The target is an SRPBCC family protein from Actinomycetes: MMYSFSESAAVAGDLDAIWAVETDAGRRSEWDPHQEGSRLDGPFAPGTKGWVKPKGGPAGPFEIVEVEPGRSWVSEAPIPFGKLRGHHDYEALGDGTVRVTYRTEIHGPMGPLFRLIWEKKMRADMPRTFAALEEEVAARG

The starting design is a 63-residue minibinder: FTEEVVEAFEKMIEVARKHGYSEEEAVNAITAFFDWAEENGIDLDGMSLDEVYDLFDDYLKSR

The predicted pose of the binder on its target:
Amino acid sequence: MMYSFSESAAVAGDLDAIWAVETDAGRRSEWDPHQEGSRLDGPFAPGTKGWVKPKGGPAGPFEIVEVEPGRSWVSEAPIPFGKLRGHHDYEALGDGTVRVTYRTEIHGPMGPLFRLIWEKKMRADMPRTFAALEEEVAARG
Amino acid sequence: FTEEVVEAFEKMIEVARKHGYSEEEAVNAITAFFDWAEENGIDLDGMSLDEVYDLFDDYLKSR
């Protein structure tokens, strides 16, 4: 059983600059309103493990499972009776913006409850994450 | 938000336990319940979580 949910937005910035911010995992909690802390225990590459503390959820392990430099990456984290996969995709639009797409997959029996409880709240709040990313990219320079 | 989802899932496990289900059986029953609701066009989005729990309880009574 698998549930998925995605949001995307055009984020102002150069693709390389956005990629650099997005892959600097140790600093994500400095700007992303949905994280209280994170740590990546190695290079930003498939197989590297880490730790994340999401706001409103328990801290736990995660792993980077796929990386296509400058295009996409995928993370995986265990949840009760299943797993969560986080897909991150970036497409330069040619007008000084990048389409950033976050797609979350919930594998396992908790999927329908994520749809009923989590999706509406996340959809309402995701514009704040995209705005924060844009501001951080601009601040770095 | 994730904490709330986990709590809801644990509550549904409790509902199934009252009907004599083991944890594994409860997880399977929850899956079957959501599949059943979708197949029958039941709009869970319009329900409170307490109403979802009550519907699940009724579902288990009917088996």

The site is largely hydrophobic. The binder's first helix lies against target Met110, Leu113, Phe114 and Ile117, and its amino-terminal backbone hydrogen-bonds to target Gly56 in a nearby loop. The second helix covers target Phe81, Pro109 and Pro112, while the following loop and third helix reach target Arg115, Leu116 and Ile117. All structures and outcomes here are computed, not measured.

## Trial 1: Position 49

Leu49Phe enlarges a third-helix residue that rests on target Ile117. As a result, predicted affinity is lost, and the starting design remains the running best. The ring keeps that contact and adds target Leu116, so the contacts do not explain the loss.

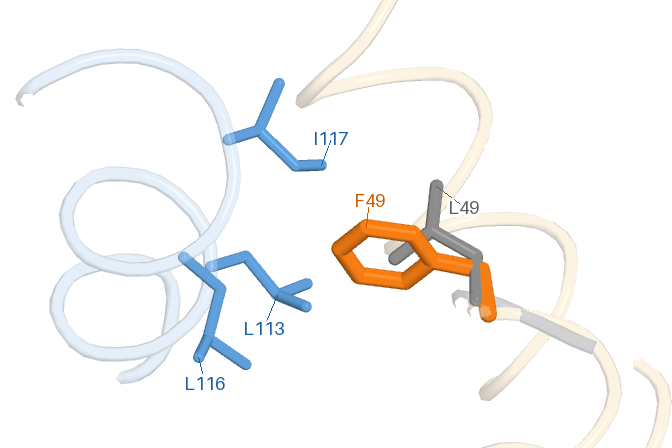
Leu49Phe, with the old side chain gray, the new one orange, and target Leu113, Leu116 and Ile117 blue. Each close-up shows one of several predicted models, with close polar atoms joined by dashes; a bond that most other predictions lack is treated as absent in the text.

## Trial 2: Positions 1, 4, 9 and 23

Phe1Glu, Glu4Lys, Phe9Gln and Glu23Tyr come together. Binder Phe1 touches target Trp118, Glu4 pairs with target Lys121, and Phe9 and Glu23 share target Phe81. The variant is predicted to associate far less readily and is discarded. No reliable pose emerges; losing hydrophobic rings may contribute, but no replacement is isolated.

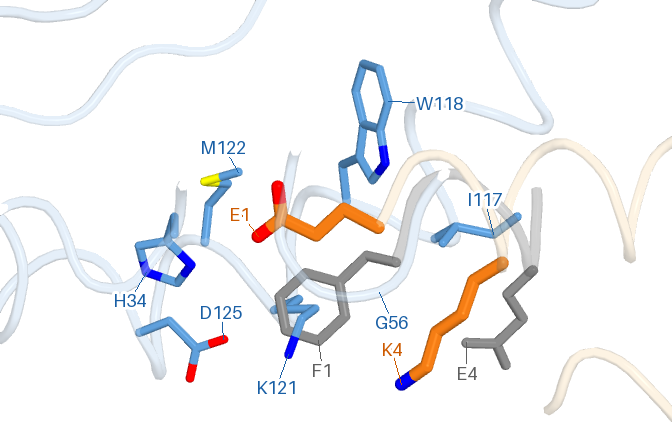
Phe1Glu and Glu4Lys near target Gly56, Ile117, Trp118 and Lys121.

## Trial 3: Position 34

Phe34Val shrinks a second-helix residue lying on target Pro112 and Leu113. Introduced into the running best, it produces a large loss in predicted binding and is dropped. The binder can no longer be placed with confidence, probably because valine cannot cover the surface the ring did.

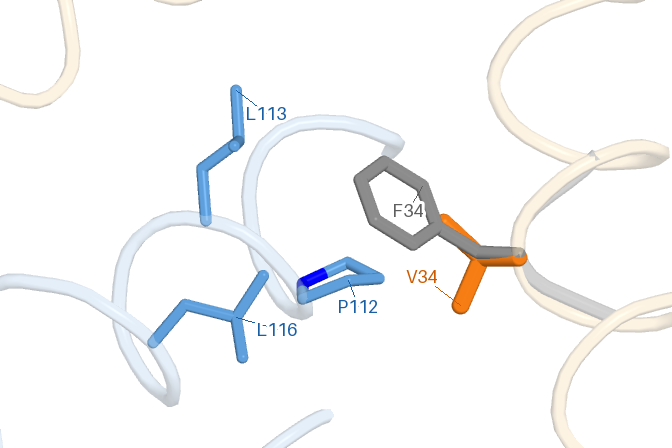
Phe34Val, laid onto the earlier pose, near target Pro112, Leu113 and Leu116.

## Trial 4: Positions 1, 3, 8 and 12

Phe1Asn and Glu3Gln alter residues whose backbones bond to target Gly56, while Ala8Ile and Met12Val alter two that touch target Leu113. Modelled binding is severely impaired, and the starting design stays. The pose is uncertain; the β-branched side chains may fit poorly around that leucine.

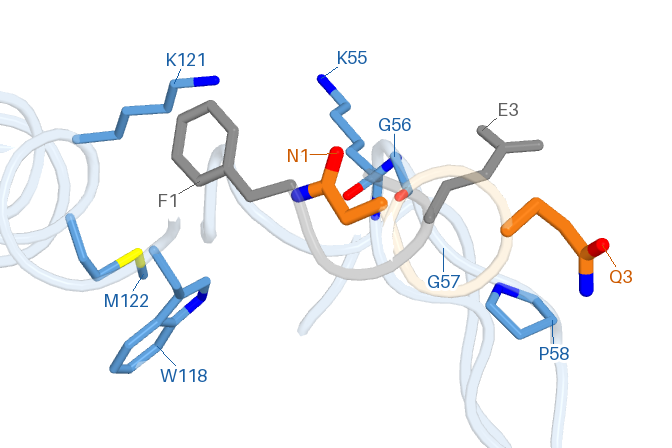
Phe1Asn and Glu3Gln, laid onto the earlier pose, near target Gly56, Pro58 and Trp118.

## Trial 5: Positions 3, 23, 34 and 45

Glu3Leu, Glu23Asp, Phe34Tyr and Asp45Leu change residues that meet target Gly56, Phe81, Leu113 and Arg115, respectively. Much predicted affinity is lost, and none is kept. Binder Leu3 gains target Gly57 and Pro58, but the Arg115 salt bridge disappears, Asp23 leaves the interface and Tyr34 trades target Leu113 for Met1. Any of these losses could matter.

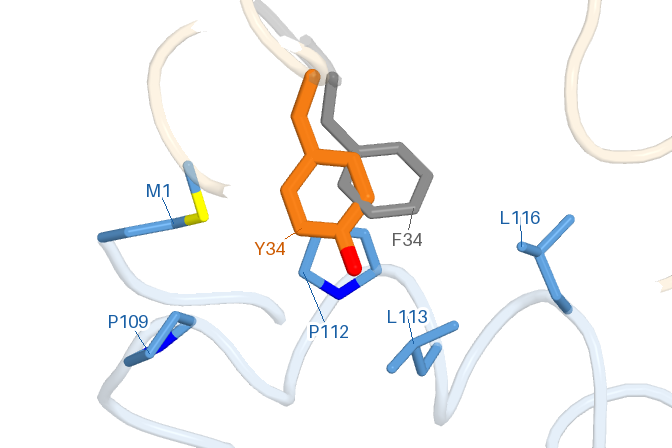
Phe34Tyr near target Met1, Pro112 and Leu113.

## Trial 6: Positions 1 and 6

Phe1Ser removes a ring lying against target Trp118, Lys121 and Met122, and Val6Tyr enlarges a residue touching target Met110. The variant is predicted to associate more readily and becomes the running best. Binder Ser1 hydrogen-bonds to the backbone of target Gly56, while Tyr6 spans target Pro58, Pro80 and Met110. Aromatic rings stack well on proline, a plausible source of the gain, though neither replacement is tested alone.

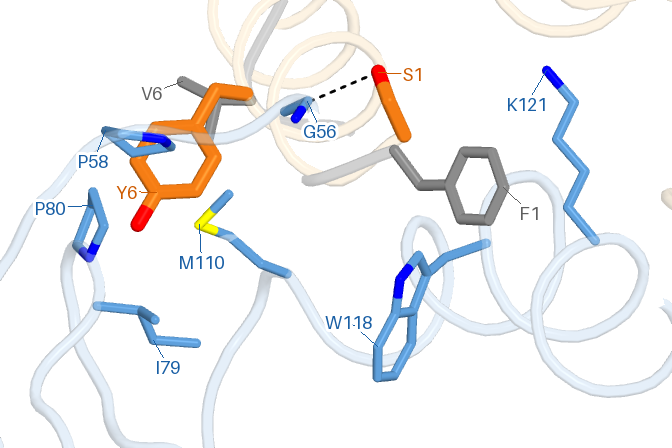
Phe1Ser and Val6Tyr near target Gly56, Pro58, Pro80 and Met110.

## Trial 7: Positions 5, 9, 23 and 35

The replacements are Val5Ile, Phe9Glu, Glu23Phe and Asp35Val. Binder Val5 and Phe9 share target Leu113, Glu23 touches target Phe81, and Asp35 grazes target Met1. Together they produce a large loss in predicted binding and are rejected. No dependable pose results, possibly because burying a charge at position 9 is costly.

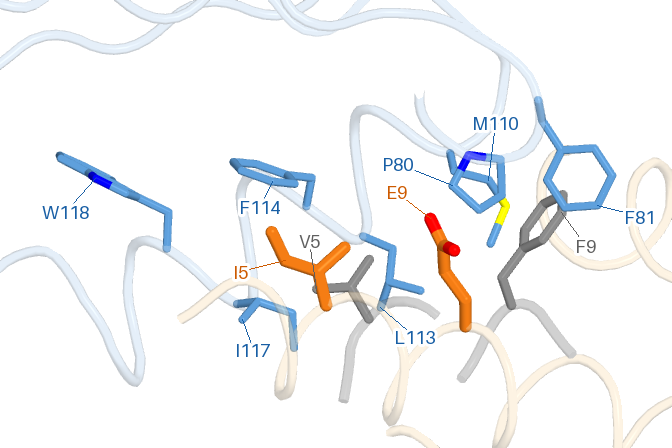
Phe9Glu and Val5Ile near target Phe81, Met110, Leu113 and Phe114.

## Trial 8: Position 4

Glu4Asp shortens the side chain that forms a salt bridge with target Lys121. Modelled binding is essentially unaltered, so glutamate stays. Aspartate only brushes target Ile117 and Lys121, suggesting that the bridge contributes little.

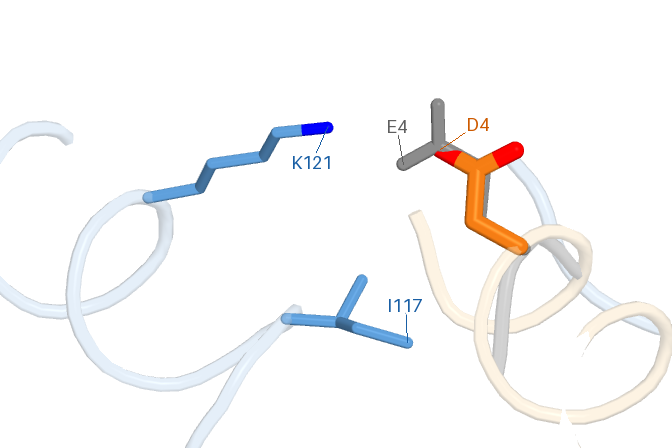
Glu4Asp near target Ile117 and Lys121.

## Trial 9: Positions 4, 9, 23 and 34

Glu4Arg, Phe9Asp, Glu23Lys and Phe34Val replace partners of target Lys121, Met110, Phe81 and Pro112, respectively. Predicted affinity falls sharply, and the running best stands. No convincing pose is found. Phe34Val was already damaging alone, and a carboxylate in binder Phe9's nonpolar surroundings probably adds to the harm.

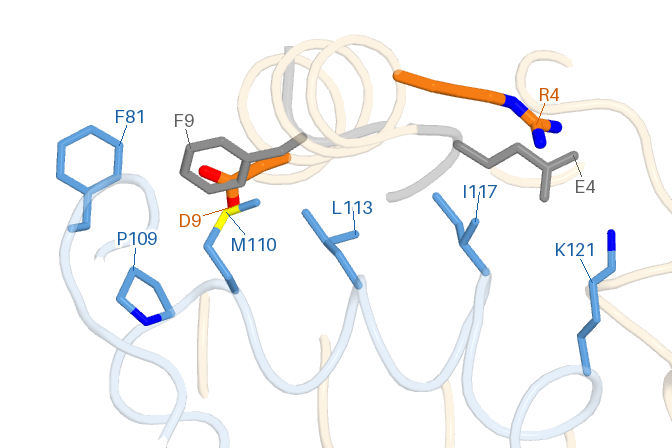
Phe9Asp and Glu4Arg near target Phe81, Met110, Leu113 and Lys121.

## Trial 10: Positions 5 and 45

Val5Glu changes a residue nestled among target Leu113, Phe114 and Ile117, and Asp45Met changes the partner of target Arg115. The variant is expected to associate far less readily and is set aside. The binder shifts: Glu5 loses target Leu113, and Met45 exchanges the salt bridge for contacts with target Leu116, Glu119 and Lys120. A charge on the hydrophobic face, the missing bridge or both may be responsible.

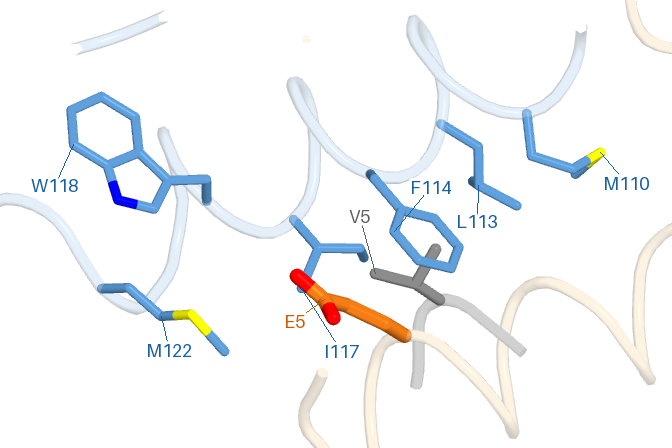
Val5Glu near target Leu113, Phe114 and Ile117.

## Trial 11: Position 2

Thr2Met lengthens a residue at the start of the first helix that touches target Gly57 and Phe114. It produces a gain in predicted binding and is carried forward. Methionine retains those contacts and the backbone bond to target Gly56 while reaching target Pro54 and Trp118. Its flexible, nonpolar chain likely fills space between the target's loop and helix, outweighing a hydrogen bond lost from binder Ser1.

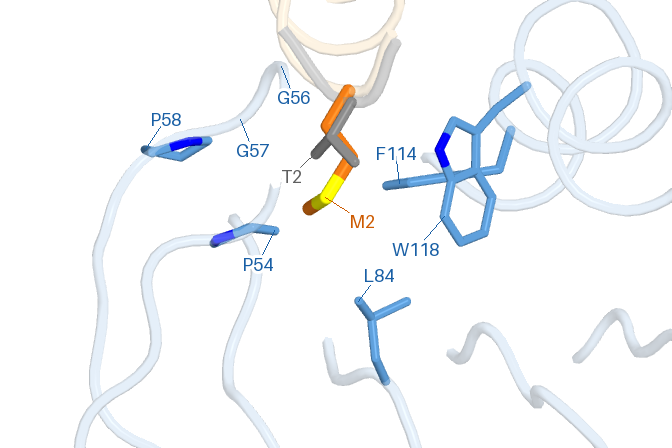
Thr2Met near target Pro54, Gly56, Phe114 and Trp118.

## Trial 12: Positions 27, 30, 31 and 49

Val27Leu, Ile30Phe and Thr31Phe enlarge second-helix residues facing target Phe81, Pro109 and Met1, while Leu49Val trims one on target Ile117. Computed binding is greatly impaired, and all are dropped. Binder Phe30 reaches target Leu113, but binder Met12 and Phe34 lose it, and Val49 scarcely meets the target. The added bulk may displace established packing.

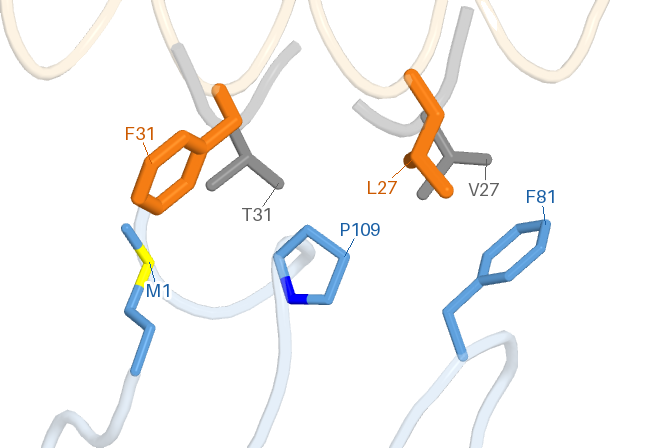
Val27Leu and Thr31Phe near target Met1, Phe81 and Pro109.

## Trial 13: Positions 5, 12, 30 and 34

Val5Met, Met12Trp and Phe34Val change residues around target Leu113, and Ile30Phe changes one that skims target Pro109. Much predicted affinity is lost, leaving the running best unchanged. There is no trustworthy pose to interpret, and Phe34Val alone could account for the result.

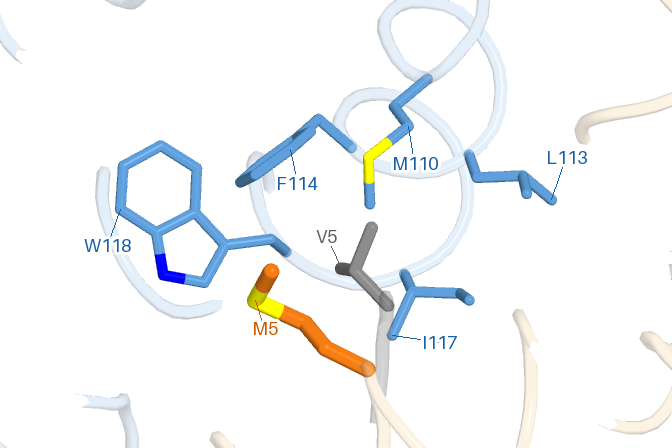
Val5Met, laid onto the earlier pose, near target Leu113, Phe114 and Ile117.

## Trial 14: Positions 3, 4, 23 and 52

Glu3Tyr, Glu4Lys, Glu23Leu and Val52Ile come together. Binder Glu3 meets target Gly56, Glu4 now only grazes target Ile117, Glu23 touches target Phe81, and Val52 has no consistent contact. The variant is predicted to associate more readily and becomes the running best.

Binder Tyr3 lies along target Gly56, Gly57 and Pro58, adding a hydrogen bond to the Gly57 backbone. Lys4 rests on target Ile117, Leu23 offers target Phe81 a nonpolar partner, and Ile52 just reaches target Leu116. Fuller coverage of the loop may help, but the credit cannot be divided.

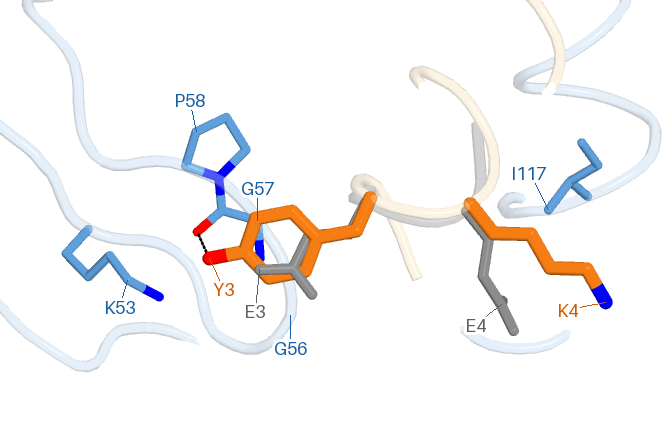
Glu3Tyr and Glu4Lys near target Gly56, Gly57, Pro58 and Ile117.

## Trial 15: Positions 5 and 34

Val5Ile and Phe34Ile alter neighbours of target Leu113. They produce a large loss in predicted binding and are not kept. Binder Ile5 gains target Trp118 as Met2 loses it, and binder Ala8, Met12 and Ile34 all lose target Leu113. Uncovering that leucine is a plausible cause.

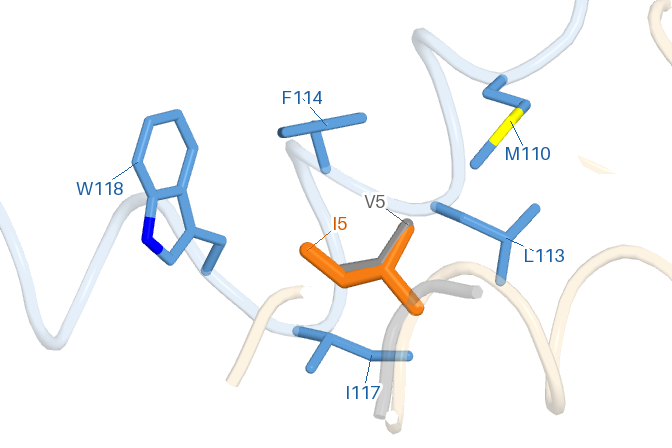
Val5Ile near target Leu113, Phe114, Ile117 and Trp118.

## Trial 16: Position 34

Phe34Leu replaces the ring on target Pro112 and Leu113 with an aliphatic side chain. Modelled binding is severely impaired, so phenylalanine stays. Leucine keeps both contacts, yet binder Lys4, Ala8 and Leu23 lose theirs. The ring may therefore help seat the whole binder.

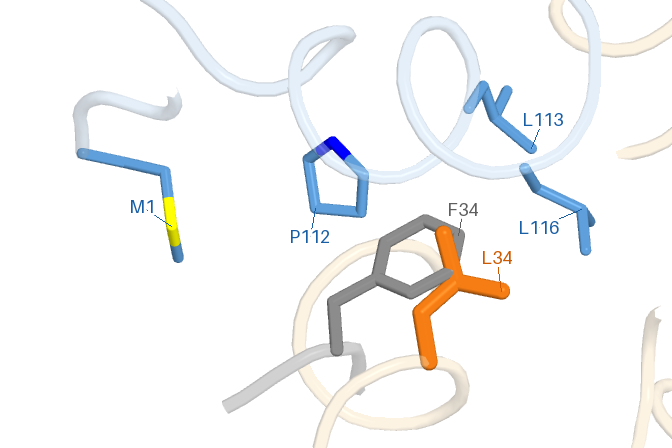
Phe34Leu near target Pro112, Leu113 and Leu116.

## The resulting design

The overall best design is: SMYKVYEAFEKMIEVARKHGYSLEEAVNAITAFFDWAEENGIDLDGMSLDEIYDLFDDYLKSR

It carries Phe1Ser, Thr2Met, Glu3Tyr, Glu4Lys, Val6Tyr, Glu23Leu and Val52Ile. Its interface is modelled with confidence, and its predicted binding is far better than that of the starting design.

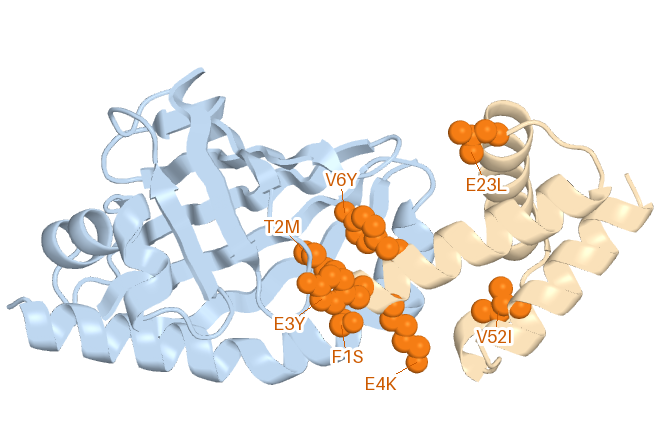
The final complex, with the target pale blue, the binder pale orange and side chains that differ from the start as orange spheres.

## What this target wants

The predictions favor a close hydrophobic fit around target Leu113, supplied by binder Val5, Ala8, Phe9, Met12 and Phe34. The evidence is clearest for phenylalanine at position 34, where valine or leucine alone is very costly. At binder position 49, leucine is preferred to phenylalanine.

Along the target's Gly56 loop, they favor backbone hydrogen bonds from binder positions 2 and 3, with a long nonpolar side chain, methionine, at 2. Tyrosines at 3 and 6 against the target's prolines, and leucine at 23 against its Phe81, are supported only in combinations. Binder position 4 seems tolerant, while Asp45 retains its salt bridge to target Arg115, though its value is never isolated.

The predictions argue against losing the ring at binder position 34 and, less directly, against charges at 5 or 9 and collective enlargement of 27, 30 and 31. New contacts appear unable to compensate when the packing around target Leu113 is disturbed.